Designing a minibinder against a Bacteroidales helix-turn-helix protein

How do you cover a greasy surface that has charges along its edge and backbone polar groups at one end? That is the problem posed by this helix-turn-helix domain-containing protein from Bacteroidales, where the site runs from an N-terminal loop along a helix.

The target sequence is: MEIVSIEKKTFEEMKERFGSFSQHVRELCARYRPPEKMNWMDGADVCEKLGISKRTLQTYRDRGLLPYSQINHKIYYRTEDVEAFVEAMSREMTEDE

Our starting binder has 92 residues and meets the site with three helices: GPKSFKQLFNEGLFAADALIDKKPREGKLGDVPELMEETAAAFVRYLKKQTKSKYFITTLGQYFLIFAKDLKKEDPAAYQAAKAAVDKELAQ

This is the structural model for those sequences.
């Protein structure tokens, strides 16, 4: 790597400008990146958690019973919504008795 | 007159900033390494459009990586993505 010798003041100013750029990248990623996986589940995660087939999961989507989001042609579910769905099912079963 | 090293560096970073500000919201996932790859490449490509001096292009690409090394401890994937992109663009 060949490095051109430049004035200390100029080097520090360029470094500071790069710092602003890199912070901008990080801020955009925080805004557009999906939540960590503990906050979102994909279809396979939901099927495993609920003990259901992909077909049943699609039926829940189609009937509006389980909210979902589509990102880059892939379907994601909020963990909060999945947990609320499980709780609602458990409560209905208890009431049936 | 001709643009200084500092002016070209700053303009290159503006071009990179403009690129990431235009990223679509239609479900495209972004993470720091991915954006660093794209912006580092855009930075070097901008320099290639502004000057025919391989010396300026190579030198400013090297300064980009020197400053990116500060990320190395906290985000080594972002640094490696930037390095790969700069090296690829300088080889062209």
């Amino acid at each position: 790597m060949e490095i051109v010798s430049i004035e200390k003041k100029t080097f520090e100013e360029m470094k500071e400008r790069f710092g602003s750029f890199s912070q901008h990248v990080r801020e955009l990623c925080a805004r557009y990146r999906p939540p960590e996986k503990m906050n979102w589940m994909d279809g396979a995660d939901v099927c495993e958690k609920l003990g259901i087939s992909k077909r049943t999961l699609q039926t829940y989507r189609d009937r509006g019973l389980l909210p979902y989001s589509q990102i880059n042609h892939k379907i994601y579910y909020r963990t909060e919504d999945v947990e609320a769905f499980v709780e609602a099912m458990s409560r209905e079963m208890t009431e049936d008795e | 007159g001709p643009k200084s090293f500092k002016q070209l560096f700053n303009e290159g970073l503006f071009a990179a900033d403009a690129l990431i500000d235009k990223k679509p919201r239609e479900g495209k996932l972004g993470d720091v390494p991915e954006l660093m790859e794209e912006t580092a490449a855009a930075f070097v490509r901008y320099l290639k459009k502004q000057t025919k001096s391989k010396y300026f292009i190579t030198t400013l690409g090297q300064y980009f990586l020197i400053f990116a090394k500060d990320l190395k401890k906290e985000d080594p994937a972002a640094y490696q993505a930037a390095k790969a992109a700069v090296d690829k663009e300088l080889a062209q």

Every structure and every verdict on binding here comes from computation, with no experiment behind it. Each mutant is made from the best binder so far, called the reference, and compared with it. Changes carry forward only when the mutant becomes the reference.

1. D70E lengthens an acid in binder helix 3 that only grazes target Lys15. Is predicted binding stronger or weaker? Neither; it is about equal. Glu70 forms a salt bridge with Lys15, but competition from water may leave that pairing worth little.

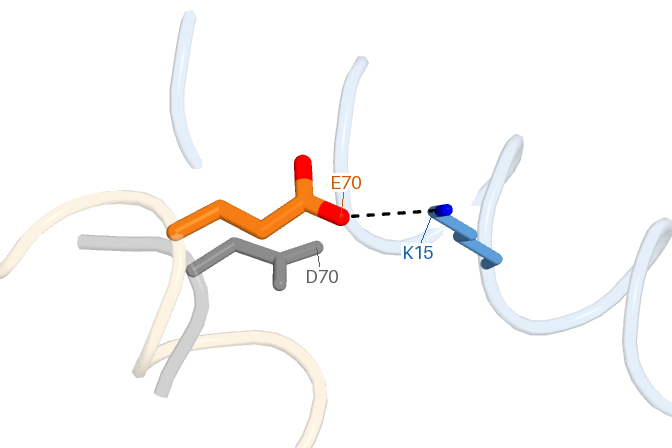
D70E beside target Lys15, with the old side chain gray, the new one orange and target residues blue. Only one of the repeated predictions is pictured each time, with dashes for its possible hydrogen bonds; a bond that most other predictions lack is treated as absent in the text.

2. A16R+A68L replaces alanines in helices 1 and 3 that rest on target Phe21 and Phe18, respectively. Is this mutant expected to bind less well than the reference? Yes, less well. It cannot be placed reliably on the target, so contacts offer no explanation, and neither change can be blamed alone.

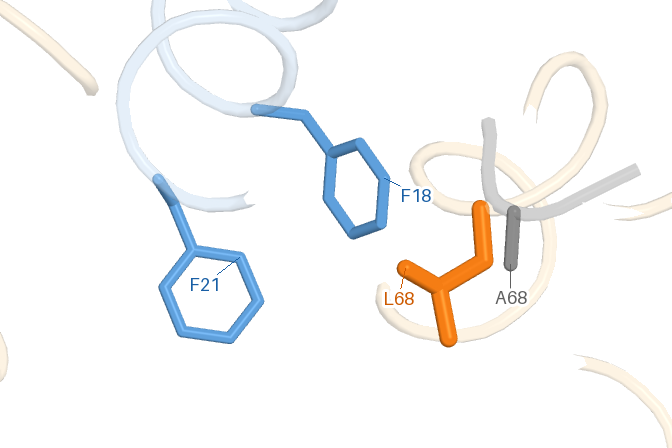
A68L with target Phe18 and Phe21, the mutant laid onto the earlier design's pose.

3. I20L reshapes a helix 1 side chain lying against target His24, Val25 and Leu28. Is the mutant predicted to be the better binder? No, it is comparable. Leu20 keeps those partners and adds Phe21, suggesting that either isomer suits this patch.

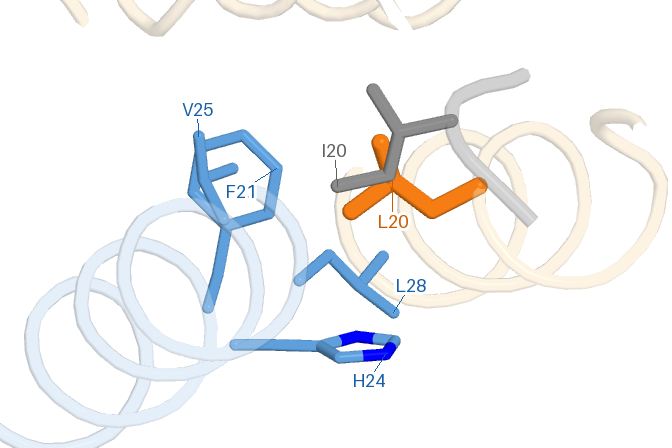
I20L among target Phe21, His24, Val25 and Leu28.

4. D17L removes a helix 1 acid that pairs with target Arg17 and hydrogen-bonds to His24. Which word fits the modelled binding, stronger or weaker? Neither. Leu17 leans on target Phe21 and His24, while binder Ala16 and Ile20 lose some packing. Gains and losses plausibly cancel.

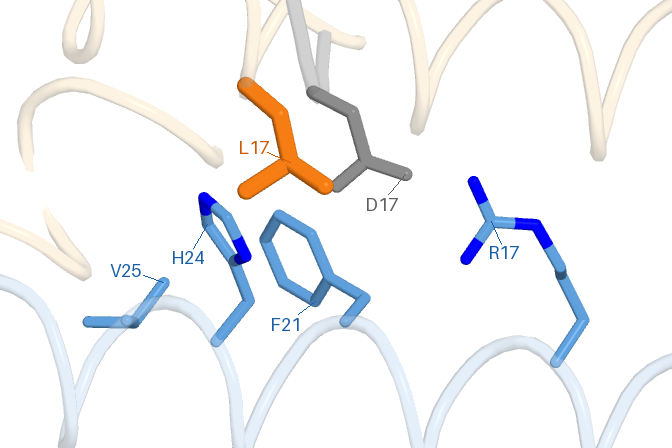
D17L with target Arg17, Phe21, His24 and Val25.

5. T59S takes a methyl group from a helix 3 residue touching target Val4. Does predicted binding suffer? No, it is far better, and this mutant becomes the reference. Ser59 contacts target Ile3 and Val4 and hydrogen-bonds to the Val4 backbone. Binder Tyr55, Phe56 and Ile66 gain contacts with target Ile3, Val4 and Phe11, respectively. The smaller side chain probably lets the target's loop settle against helix 3.

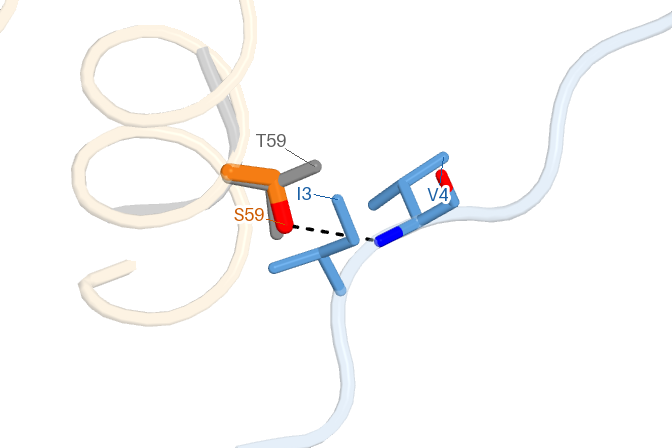
T59S with target Ile3 and Val4, the old binder laid onto the new pose.

6. D31Y+Q62L alters a loop aspartate that brushes target Cys29 and a helix 3 glutamine resting on target Ile3. Should we expect a better binder? No, the prediction is far worse. No trustworthy arrangement of the complex emerges, leaving both the cause and each change's share unresolved.

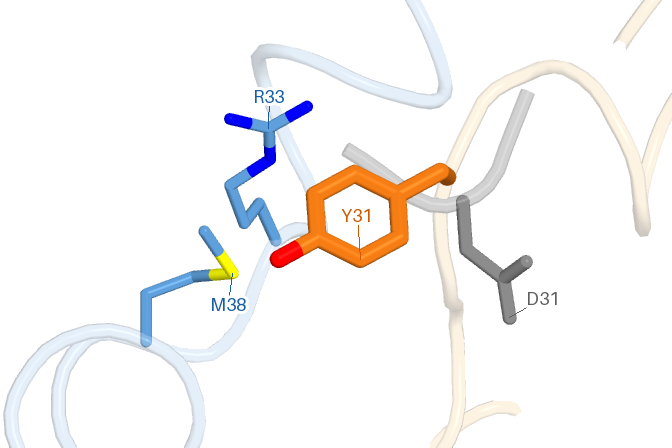
D31Y with target Arg33 and Met38.

7. F14D puts an acid in place of a helix 1 ring that hardly reaches target Arg17. Stronger or weaker in the prediction? Stronger, making this the reference. Asp14 forms a salt bridge with Arg17, and binder Lys6 gains contact with target Met14. The benefit could come from the charge pair or from removing a poorly buried hydrophobic ring.

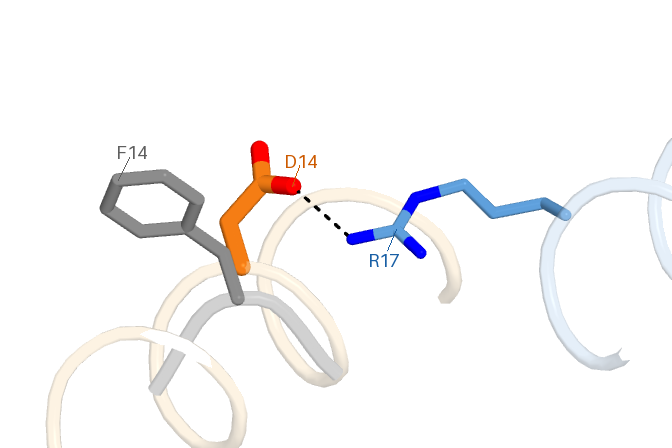
F14D beside target Arg17.

8. P24Y+L35M changes a helix 1 proline touching target Tyr32 and a helix 2 leucine touching target Val25 and Cys29. Is the mutant computed to bind less well? No, better, and both changes carry forward. Tyr24 spans target Leu28 and Tyr32, while Met35 keeps only Cys29. The backbone of binder Gly27 gains a hydrogen bond to Tyr32, though binder Ile20 loses target His24. Fuller coverage of this end of the site may help, but we cannot divide the credit.

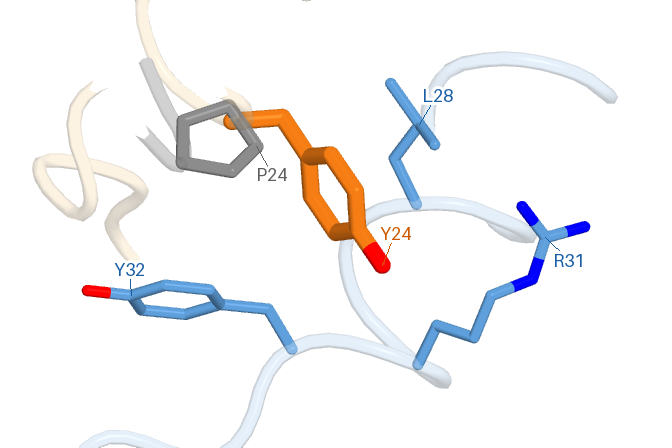
P24Y with target Leu28, Arg31 and Tyr32.

9. Y63F removes the hydroxyl from a helix 3 tyrosine that sits among target Ile3, Ile6, Phe11 and Met14 and hydrogen-bonds to the Val4 backbone. Is this predicted to be the better binder? No, it is worse. Phe63 loses that bond and the Ile3 contact; binder Tyr55 also releases Ile3, and binder Lys6 leaves Met14. The hydroxyl apparently helps hold the target's loop in place.

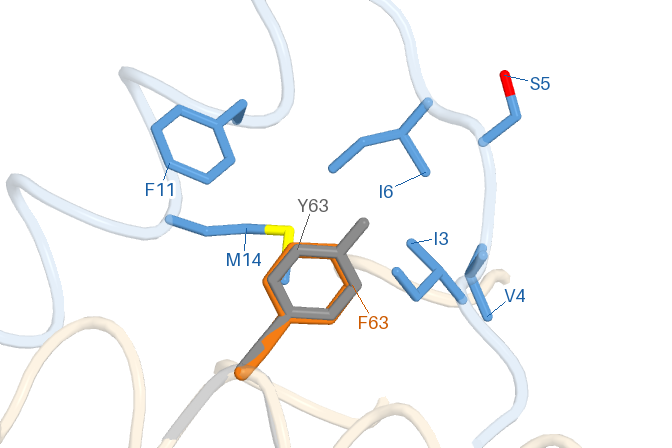
Y63F among target Ile3, Val4, Ser5, Ile6, Phe11 and Met14.

10. L13A+I20A trims two helix 1 residues, the leucine touching target Arg17, Phe18 and Phe21, and the isoleucine touching Val25 and Leu28. Would you call the expected binding stronger or weaker? It is about equal. Ala13 keeps only Arg17, and Ala20 scarcely reaches its neighbours. Binder Leu71 now meets target Phe18, which may partly compensate.

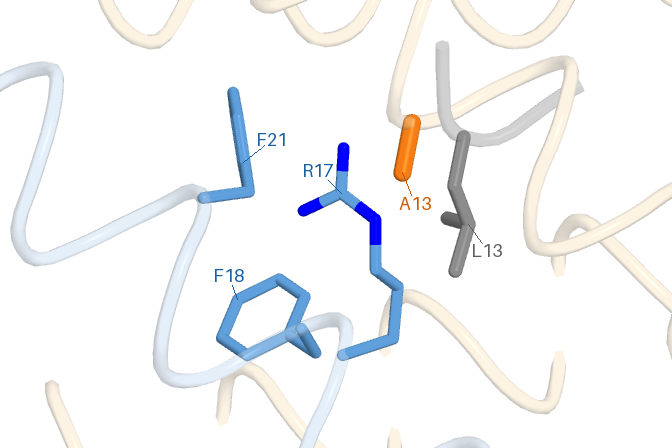
L13A with target Arg17, Phe18 and Phe21.

11. L13D swaps that same leucine, beside target Arg17, Phe18 and Phe21, for an acid. Does modelled binding fall below the reference's? Yes, it does. Asp13 touches only Arg17, and binder Asp17 loses its salt bridge to that arginine. Since alanine is tolerated in the previous mutant, the likelier trouble is a charge next to aromatic rings and other binder acids.

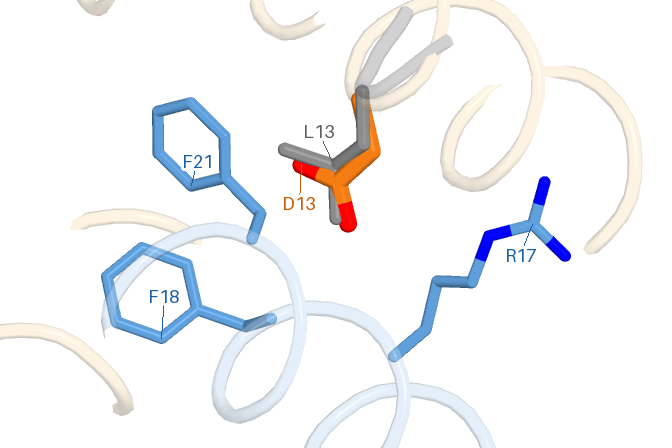
L13D with target Arg17, Phe18 and Phe21.

12. L29M+G30H changes a binder loop whose leucine lies on target Leu28, Cys29 and Tyr32 and whose glycine skims Cys29. Is a better binder predicted? No, a comparable one. Met29 keeps the same partners and His30 stays marginal, so the loop seems to do the same job.

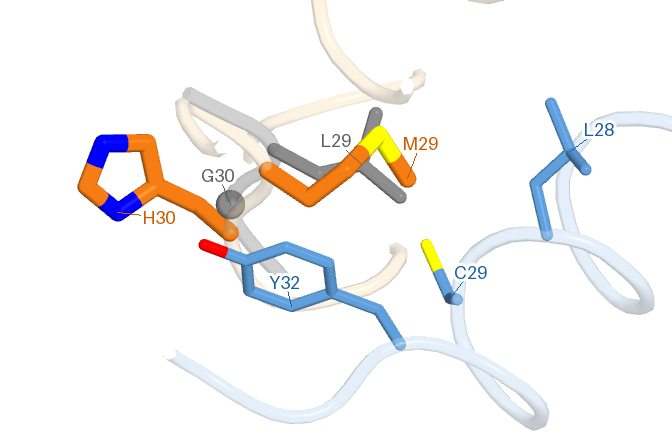
L29M+G30H with target Leu28, Cys29 and Tyr32.

13. D14H replaces the helix 1 acid paired with target Arg17. Does computed binding grow stronger or weaker? It stays about level, although His14 makes only glancing contact and the salt bridge is gone. Perhaps the earlier gain here owes more to replacing phenylalanine with something polar than to pairing charges.

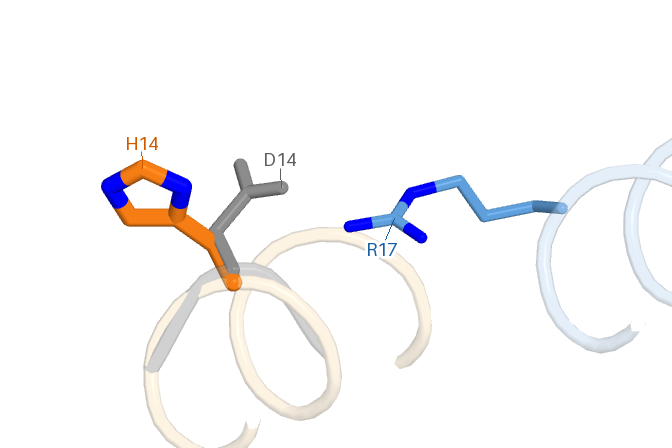
D14H beside target Arg17.

14. K52D reverses the charge of a loop residue with no lasting target contact. Should we expect poorer binding? No, it is predicted to be just as good. Asp52 also stays clear of the target, which probably explains the indifference. A new backbone hydrogen bond from binder Lys28 to target Tyr32 brings no evident benefit.

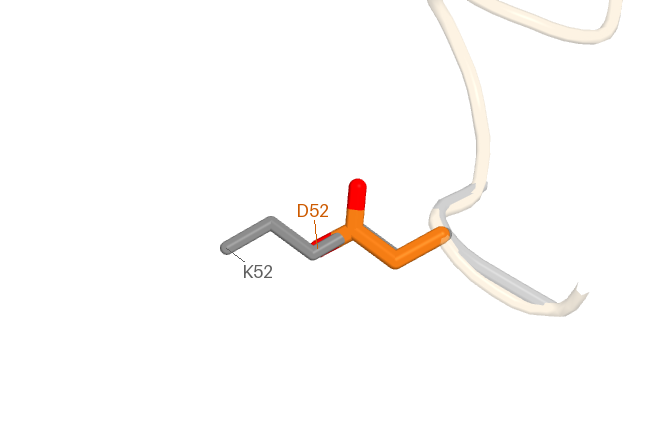
K52D, with no target residue close enough to draw.

15. V32M lengthens a helix 2 side chain that meets target Cys29. Does the prediction prefer this mutant? No, it is on a par with the reference. Met32 additionally reaches target Val25 and Arg26, but the cost of ordering a flexible chain may offset that packing.

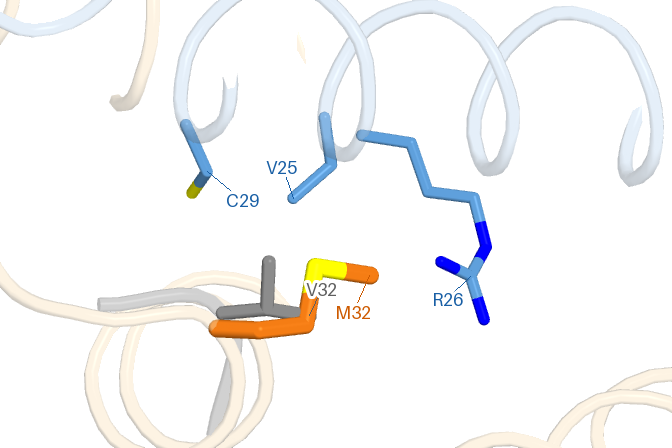
V32M with target Val25, Arg26 and Cys29, the old binder laid onto the new pose.

16. K6R exchanges a helix 1 lysine that lies along target Thr10 and Met14 and pairs with Glu13. Stronger or weaker, as modelled? Neither. Arg6 preserves all these interactions, so either long, positive side chain appears to serve.

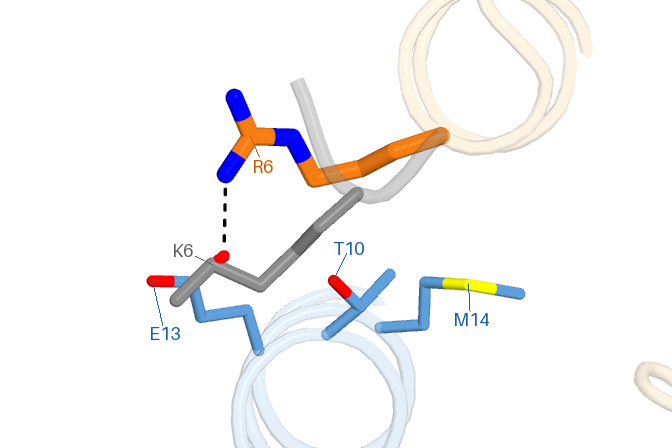
K6R with target Thr10, Glu13 and Met14.

17. S59R+Y63R replaces two helix 3 residues that touch target Ile3 and hydrogen-bond to the Val4 backbone. Is the mutant predicted to bind less well? Yes. Arg59 makes no steady contact, and Arg63 retains only target Phe11 and Met14. Binder Phe5 loses target Val4 and Ile6, and binder Tyr55 loses its bond to the Ile3 backbone. Long, charged chains probably fit poorly against this hydrophobic loop, though their separate effects are unknown.

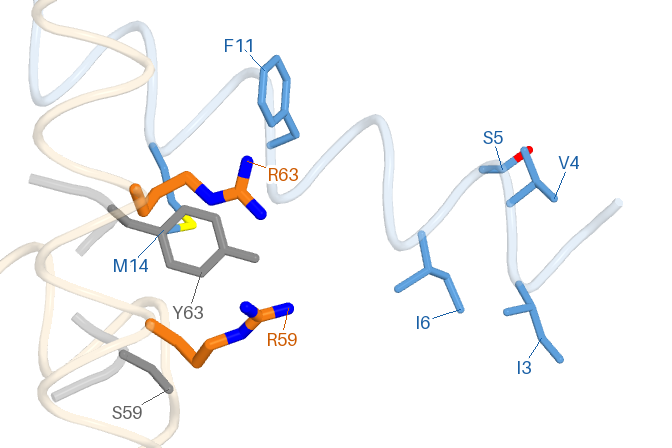
S59R+Y63R with target Ile3, Val4, Ser5, Ile6, Phe11 and Met14.

18. Y55F+A68M changes two helix 3 residues, a tyrosine hydrogen-bonded to the backbone of target Ile3 and Val4, and an alanine against target Phe18. Is this the better binder by prediction? No, it is comparable. Phe55 gives up the bonds but lies against target Glu2, Ile3 and Val4. Met68 keeps Phe18, and binder Met36 gains target Ser22. Either this hydroxyl matters little or the added packing covers its loss.

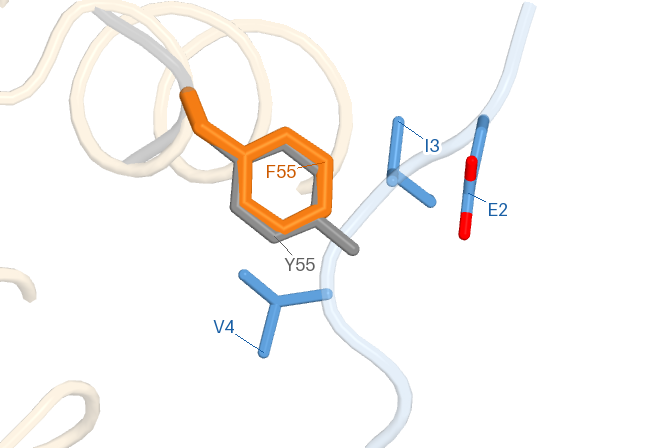
Y55F with target Glu2, Ile3 and Val4.

19. F9L+A68V replaces a helix 1 ring touching target Met14 and Phe18, along with the helix 3 alanine on Phe18. Is expected binding stronger or weaker? Weaker. Leu9 keeps both partners, but Val68 only brushes target Phe18 and Ser22. Despite some new contacts elsewhere, binder Phe5 and Ile20 lose packing and binder Asp17 loses its salt bridge. The missing ring, the branched valine or both may disturb the fit around Phe18.

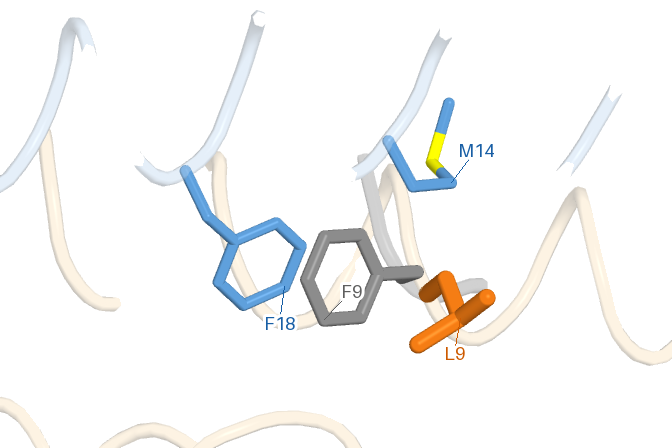
F9L with target Met14 and Phe18.

The best design overall is mutant 8, which carries F14D+P24Y+L35M+T59S. It is predicted to bind far better than the start, with a confidently modelled interface.

Its sequence is: GPKSFKQLFNEGLDAADALIDKKYREGKLGDVPEMMEETAAAFVRYLKKQTKSKYFITSLGQYFLIFAKDLKKEDPAAYQAAKAAVDKELAQ

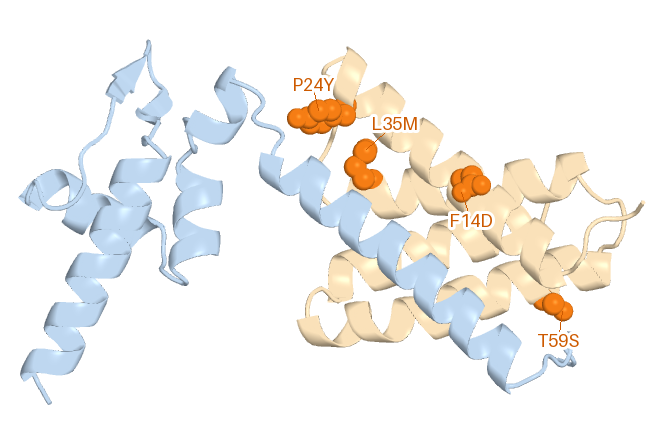
The final complex, with the target pale blue, the binder pale orange and side chains that differ from the start as orange spheres.

So what does this target want? At its N-terminal loop, the predictions favor a small serine at binder position 59 and a tyrosine at 63, both hydrogen-bonded to the backbone of target Val4. Along its helix, the favored design covers target Phe11, Met14, Phe18 and Phe21 with a largely aromatic surface that includes binder Phe5, Phe9, Tyr63, Phe64 and Phe67, although most of these are not tested singly. At the far end, binder Tyr24 and Met35 are favored as a pair around target Leu28, Cys29 and Tyr32. Along the charged edge, binder position 6 accepts lysine or arginine, and position 14 does best with a polar residue.

The predictions argue against an acid at binder position 13 and against removing the Tyr63 hydroxyl. They also disfavor the combinations S59R+Y63R, A16R+A68L, F9L+A68V and especially D31Y+Q62L. Extra contacts at the margins often earn nothing, while the largest predicted gain comes from a small side chain fitted closely to the target's backbone.